User: The target is an archaeal HTH arsR-type domain-containing protein.

Target sequence: MVQSIDELVKIGEALGNPVRVKILKMLCEKEWYVYELAKELGISRQLLYLHLKKLEKAGLVESELRLEPGDPRAKKYYKAKKFKIVITNETLKNLKEV

Starting minibinder: GIEKVFEELKKFMPEDEARFYYNEIATTDYLAQRHPERKEEYFEALMLVVFFKEFLANKYGSDEDKEGAEKLSDIVAELFEYYFGNQ

Structure prediction before any mutation:
């Protein structure tokens, strides 16, 4: 349940963009290697990284870093966290400043 | 600007390490300004540097190392916002 103004603002920023909603939907379906996700979306990896940081700061996704045999470059995989967001008149009345 | 990045990184890692990442960031920024048509290539290389630091901090690092990796990631994300945020 959303408990603070700061938390609600981060969620609003994360979900207030149709590309980020699509990313979140795709991450709810399976985990993605960031390079493959950017390719599927047709956007740069850098732009995808910005979107993912906003989703991550809102607590909606998480990442895992993996090193594969024969490749010294760490690969960043993302998946949706398990979450339930409920916003009502009552939750808004009870929001904390922080 | 860019000199502020070095001072921020020094709060979270040894000075020589902070200077290394500062130099990577500053070089990337310079190249992206000089050759904007290649900015994705330059920032991909920087992205890989950040991911490797995050990997090492996560697998082998202390909590302090993890904070340093997160700070580096946040700084690089701000630079990405400048170059890619309106796409």
């Amino acid at each position: 349940m959303v408990q603070s103004i700061d938390e609600l603002v981060k969620i609003g920023e994360a979900l207030g963009n149709p590309v980020r909603v699509k990313i979140l939907k795709m991450l709810c379906e399976k985990e993605w290697y960031v390079y493959e996700l950017a390719k599927e979306l047709g956007i740069s990896r850098q732009l995808l990284y910005l979107h993912l940081k906003k989703l991550e700061k809102a607590g909606l996704v998480e990442s895992e870093l993996r090193l594969e045999p024969g490749d010294p470059r760490a690969k960043k995989y993302y998946k949706a966290k398990k979450f339930k967001i409920v916003i009502t008149n009552e939750t808004l009345k009870n929001l904390k400043e922080v | 600007g860019i000199e502020k990045v070095f001072e921020e990184l020094k709060k979270f890692m040894p000075e020589d390490e902070a200077r290394f990442y500062y130099n990577e960031i500053a070089t990337t920024d310079y190249l992206a300004q000089r050759h904007p048509e290649r900015k994705e290539e330059y920032f991909e290389a920087l992205m890989l540097v950040v991911f490797f630091k995050e990997f090492l901090a996560n697998k082998y690092g202390s909590d302090e190392d993890k904070e340093g990796a997160e700070k580096l990631s946040d700084i690089v994300a701000e630079l990405f916002e400048y170059y890619f945020g309106n796409q």

All structures and binding effects here are computed predictions rather than experimental measurements.

Would E44D hurt how this binder sticks to the target?

Model: No, it should help, actually. On binder helix 3, the shorter D44 keeps the salt bridge to target R45 and adds a hydrogen bond to target Q46, which may explain the gain. Binder E81 also picks up contact with target L50. This mutant becomes the baseline, the design that further changes build on.

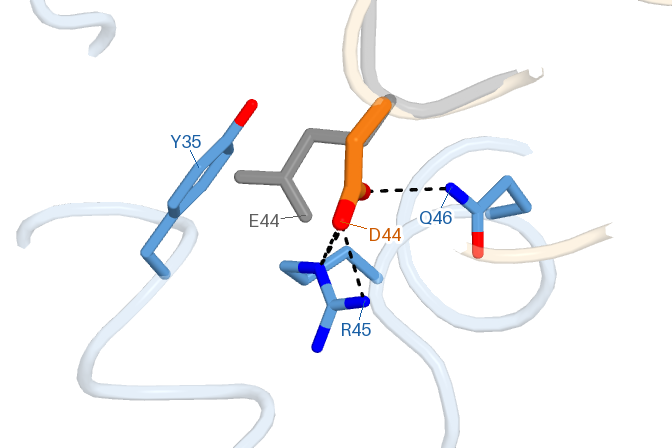
E44D near target Y35, R45 and Q46, with the old side chain gray, the new one orange and target residues blue. Dashes in these pictures mark polar contacts in a single prediction; the discussion ignores those that don't recur across predictions.

User: Is the F52M mutant a stronger binder?

Model: Yes, it is predicted to be much stronger, and it becomes the baseline. F52, on helix 3, has no consistent target contact, and M52 only grazes target L67, P72 and A74. Such light contact doesn't explain so large a gain.

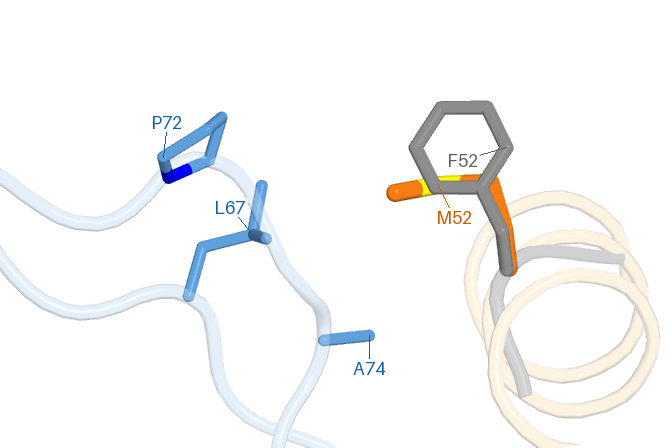
F52M near target L67, P72 and A74.

User: Does F51D retain less affinity than the baseline?

Model: Yes, far less in the prediction. The F51 ring on helix 3 rests against target V34, Y49, L65 and K76. Aspartate keeps L65 and forms a salt bridge with K76 but loses the other two, and some packing elsewhere goes too. A charge pair apparently cannot replace the ring's nonpolar surface.

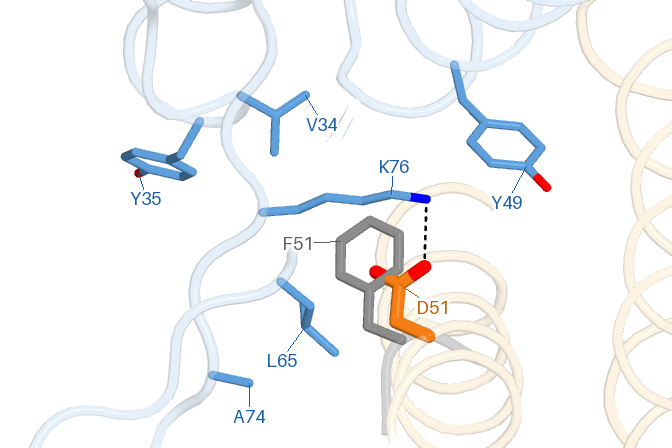
F51D with target V34, Y35, Y49, L65, A74 and K76.

User: Does E40G weaken or strengthen the association?

Model: It is expected to weaken it. Glycine preserves the backbone hydrogen bond to target Q46 but gives up glutamate's packing against target S44. It may also make helix 3 less stable.

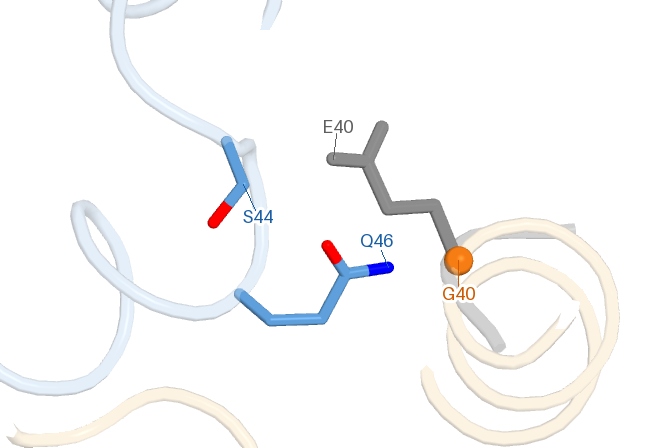
E40G beside target S44 and Q46.

User: Compared with the baseline, does F51W improve binding?

Model: No, predicted binding declines. Tryptophan keeps phenylalanine's partners and adds target Y35, but binder F43 loses target Q46, and binder M47 loses target R45 and Q46. The larger ring may push its neighbours out of place.

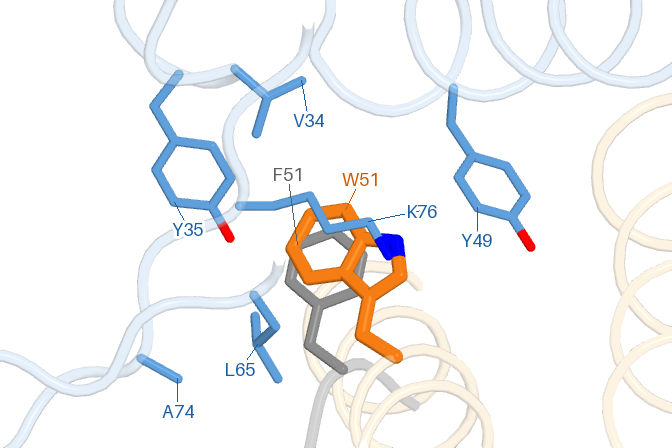
F51W among target V34, Y35, Y49, L65, A74 and K76.

User: Would E54Y hurt binding?

Model: Yes, it's predicted to hurt badly. E54, on helix 3, touches target L65 and forms a salt bridge with target K76. The mutant cannot be placed reliably on the target, so its contacts are unknown, but losing the charge is a plausible cause.

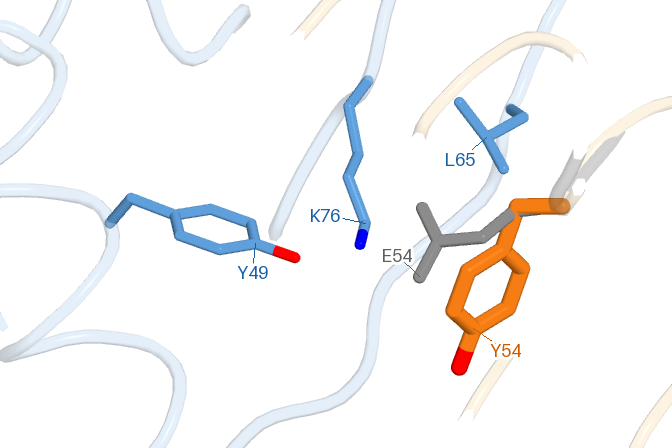
E54Y laid onto the earlier design's pose, with target Y49, L65 and K76.

User: Does F80H make a stronger binder?

Model: No, it is modelled as far weaker. F80, on helix 4, lies against target Q46, Y49 and L50. No dependable bound structure emerges with histidine, which may be too polar for this patch.

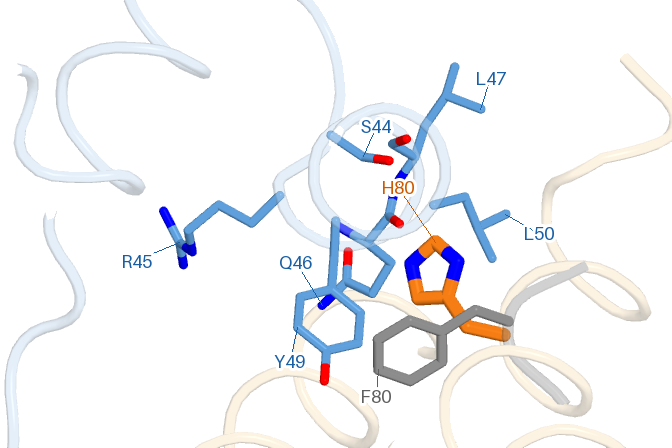
F80H overlaid on the earlier design's pose, with target S44, R45, Q46, L47, Y49 and L50.

User: Does the mutant with M47I and F55Y retain less affinity than the baseline?

Model: Yes, its computed affinity is much lower. On helix 3, the branched I47 keeps target R45 and Q46 but lacks methionine's reach to Y49. Y55 keeps target L65, L67 and A74 and adds R66, while binder E81 loses target L50. The lost packing may matter, but neither change can be blamed alone.

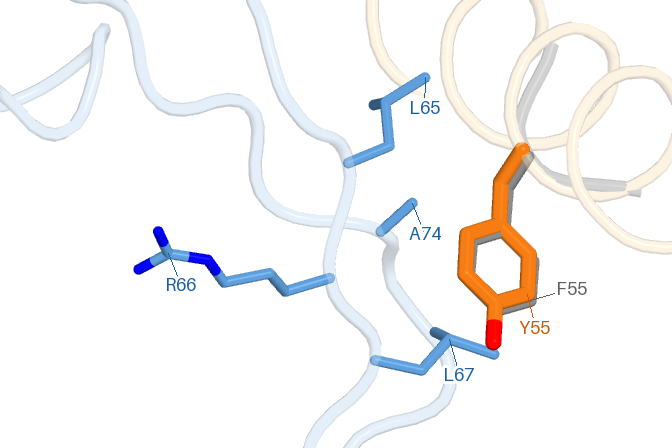
F55Y alongside target L65, R66, L67 and A74.

User: Do L48V and D74E together weaken or strengthen the association?

Model: They should weaken it greatly. V48, on helix 3, still meets target R73, but E74, on helix 4, loses aspartate's salt bridges to target K53 and K57. Binder F51 also slips off target V34. The bridges are the likelier cause, though this pair cannot establish that.

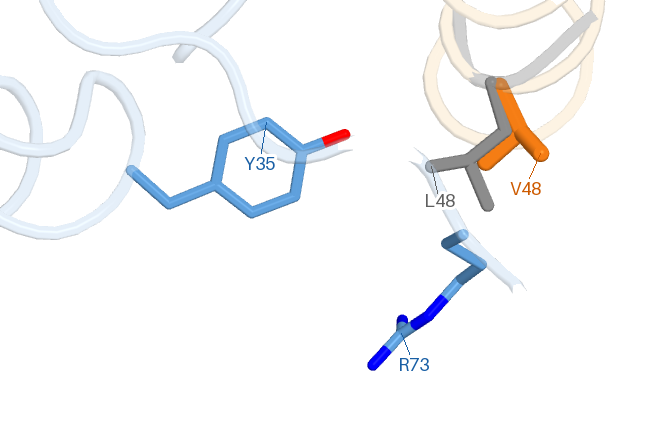
L48V near target Y35 and R73.

User: Against the baseline, does M47N with F84T improve binding?

Model: No, predicted binding falls sharply. Binder M47 spans target R45, Q46 and Y49, and F84 on helix 4 also covers that glutamine. The mutant's placement is uncertain. Smaller polar side chains may forfeit this packing, but their separate effects are unknown.

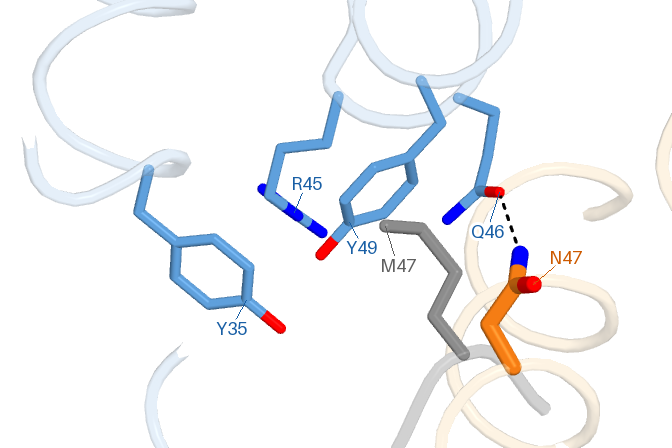
M47N with target Y35, R45, Q46 and Y49.

User: Would E40S hurt the binder's hold on the target?

Model: Yes, it's predicted to hurt. Serine keeps the backbone hydrogen bond to target Q46 and adds another hydrogen bond to it. Like glycine, though, it loses target S44, suggesting that glutamate's reach or helix preference is worth more than the extra bond.

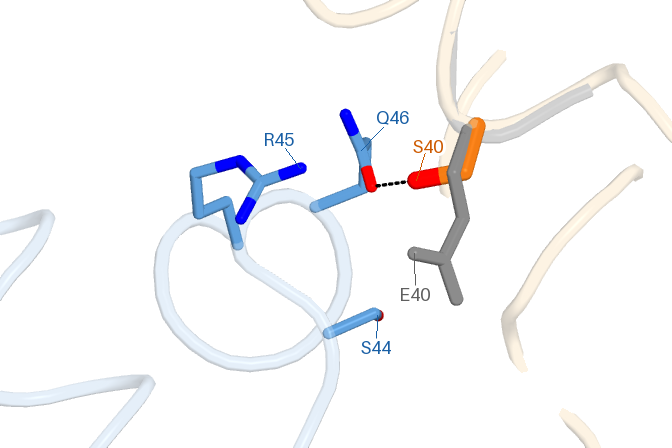
E40S beside target S44, R45 and Q46.

User: Is the mutant with M47W and E70W a stronger binder?

Model: No, it is expected to be much weaker, and it has no trustworthy bound model. Tryptophan may be too bulky where binder M47 fits against target R45, Q46 and Y49. E70, on helix 4, has no stable target contact in the baseline, but its replacement could contribute too.

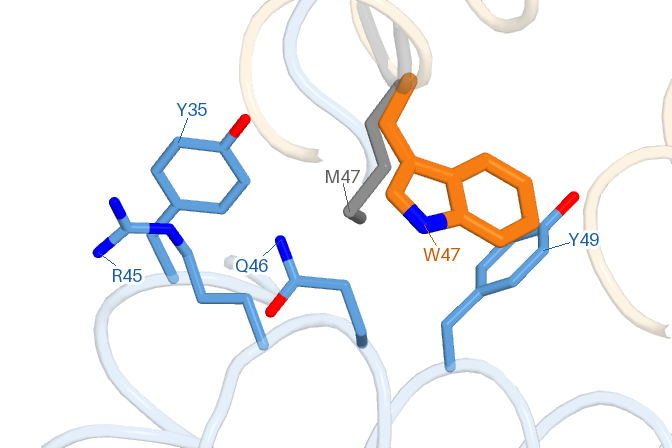
M47W superimposed on the earlier design's pose, with target Y35, R45, Q46 and Y49.

User: Does M47E with F80K retain less affinity than the baseline?

Model: Yes, far less by prediction. Binder M47 and F80 both press against target Q46 and Y49. Burying charges there is probably costly, although the mutant's structure is too uncertain to show this.

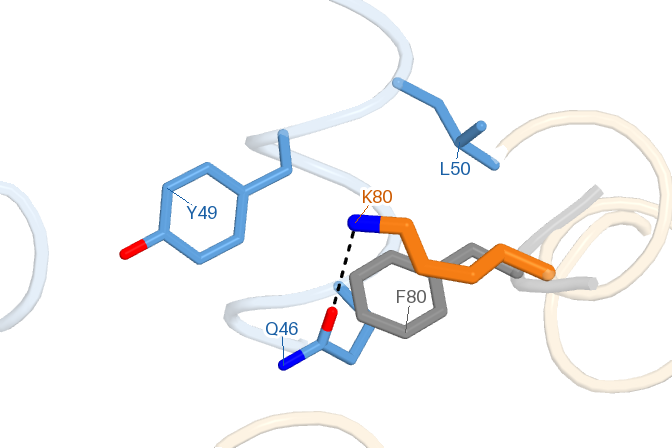
F80K near target Q46, Y49 and L50.

User: Do D44Q and L48F weaken or strengthen the association?

Model: They are predicted to weaken it severely, leaving no clear binding arrangement. Glutamine lacks the charge that pairs binder D44 with target R45, and phenylalanine adds bulk where binder L48 meets target R73. Either or both could be responsible.

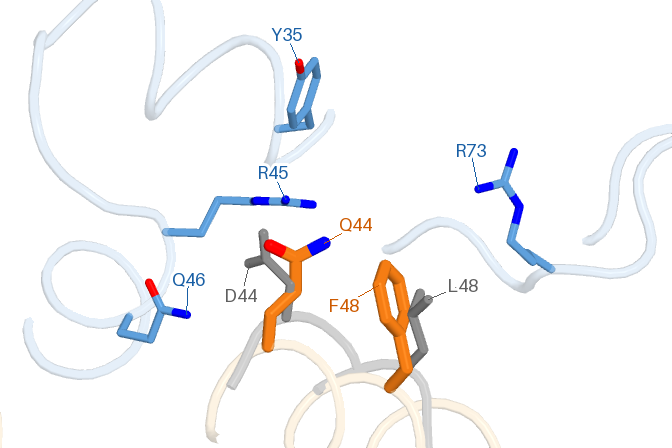
D44Q and L48F with target Y35, R45, Q46 and R73.

User: Compared with the baseline, does D74E alone improve binding?

Model: No, computed binding drops steeply. The salt bridges to target K53 and K57 vanish again, so this change is damaging even without L48V. The charge is the same, which suggests that one extra methylene puts it out of position for both lysines.

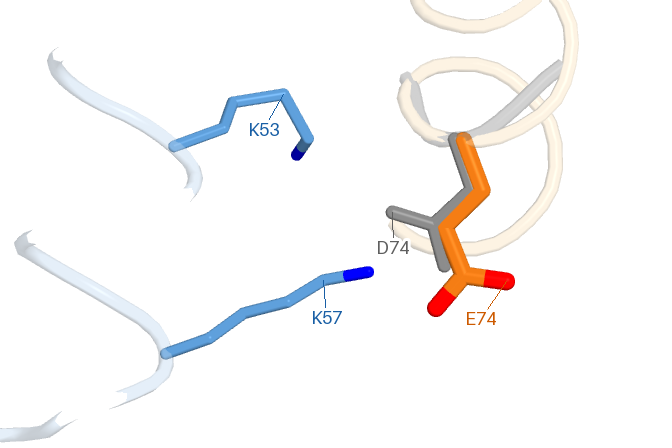
D74E beside target K53 and K57.

User: Would F55Y with F80M hurt binding?

Model: No, the pair should help, and it joins the baseline. Binder Y55 adds target R66 to its contacts, and M80 preserves the packing against target Q46, Y49 and L50, so a ring seems unnecessary there. Binder E40 gains packing with target Q46, while binder F51 loses target V34. Neither change earns the credit alone, but the result casts suspicion on M47I in the earlier pairing with F55Y.

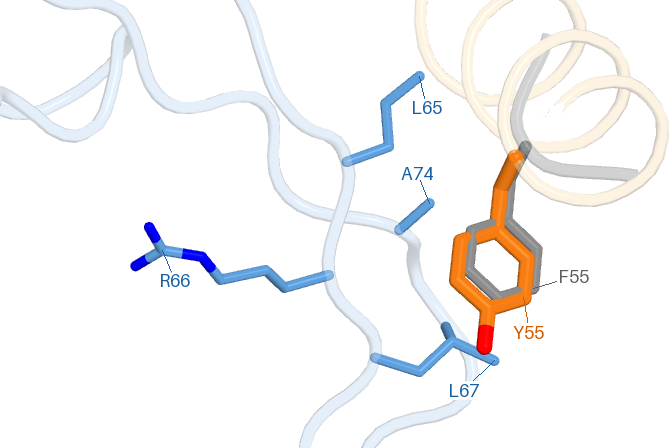
F55Y with target L65, R66, L67 and A74.

User: Is the L48I mutant a stronger binder?

Model: No, it is predicted to bind about as well, so the baseline keeps L48. Both side chains lean on target R73, as might be expected from their similar size and chemistry. Binder M52 also reaches that arginine, without evident benefit.

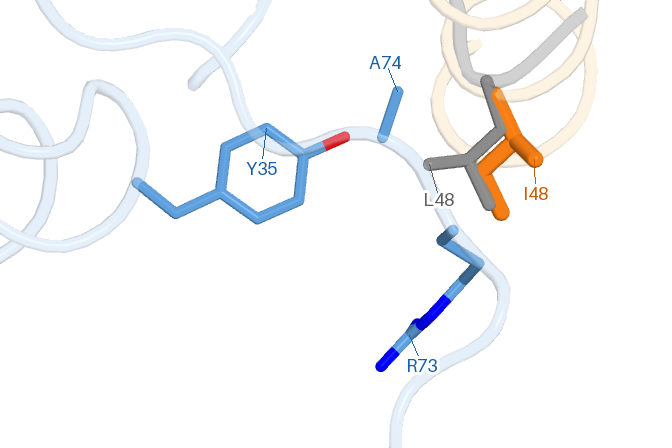
L48I near target Y35, R73 and A74.

User: Does Y55F with M80K retain less affinity than the baseline?

Model: Yes, modelled affinity is far lower. Binder F55 holds only target L65, losing R66, L67 and A74. Binder K80 hydrogen-bonds to target Q46 and still touches L50, but loses Y49. Binder E40 shifts from target Q46 to R45, and binder M47 also leaves Q46. Lysine may be unsettling this cluster, though its effect isn't isolated.

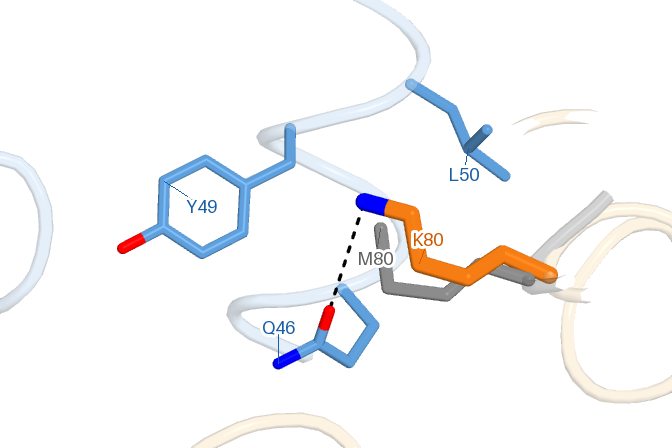
M80K near target Q46, Y49 and L50.

User: Which design comes out best overall?

Model: The one carrying E44D, F52M, F55Y and F80M. It is predicted to bind far better than the start, and its interface is modelled with confidence.

Final sequence: GIEKVFEELKKFMPEDEARFYYNEIATTDYLAQRHPERKEEYFDALMLVVFMKEYLANKYGSDEDKEGAEKLSDIVAELMEYYFGNQ

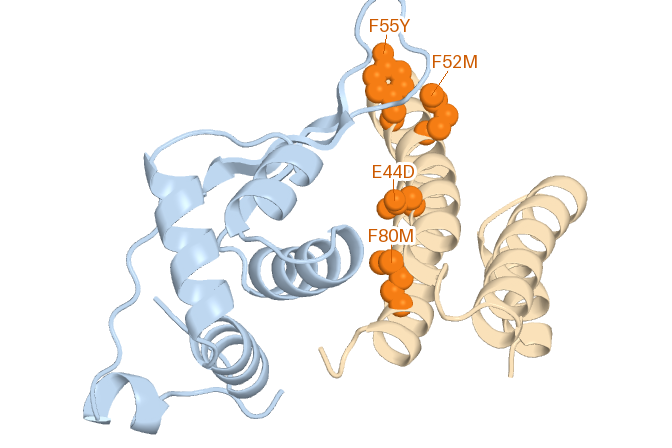
The whole final complex, with the target pale blue, the binder pale orange and side chains that differ from the start as orange spheres.

User: What does this target want from a binder?

Model: The predictions favor a nonpolar centre on binder helices 3 and 4. M47, F51 and methionine or phenylalanine at 80 surround target Y49, while binder F43 and F84 cover target Q46. Nearby, they favor methionine at binder position 52, an aromatic residue at 55 against target L65 and L67, and leucine or isoleucine at 48 against target R73.

Around that centre, they favor acidic side chains of suitable length: binder D44 for target R45 and Q46, binder E54 for target K76, binder D74 for target K53 and K57, and binder E40 beside target S44.

They argue against aspartate or tryptophan at 51, glycine or serine at 40, tyrosine at 54, glutamate at 74 and histidine at 80. Lysine at 80 and replacements for M47 also look best avoided, though that evidence comes only from paired changes.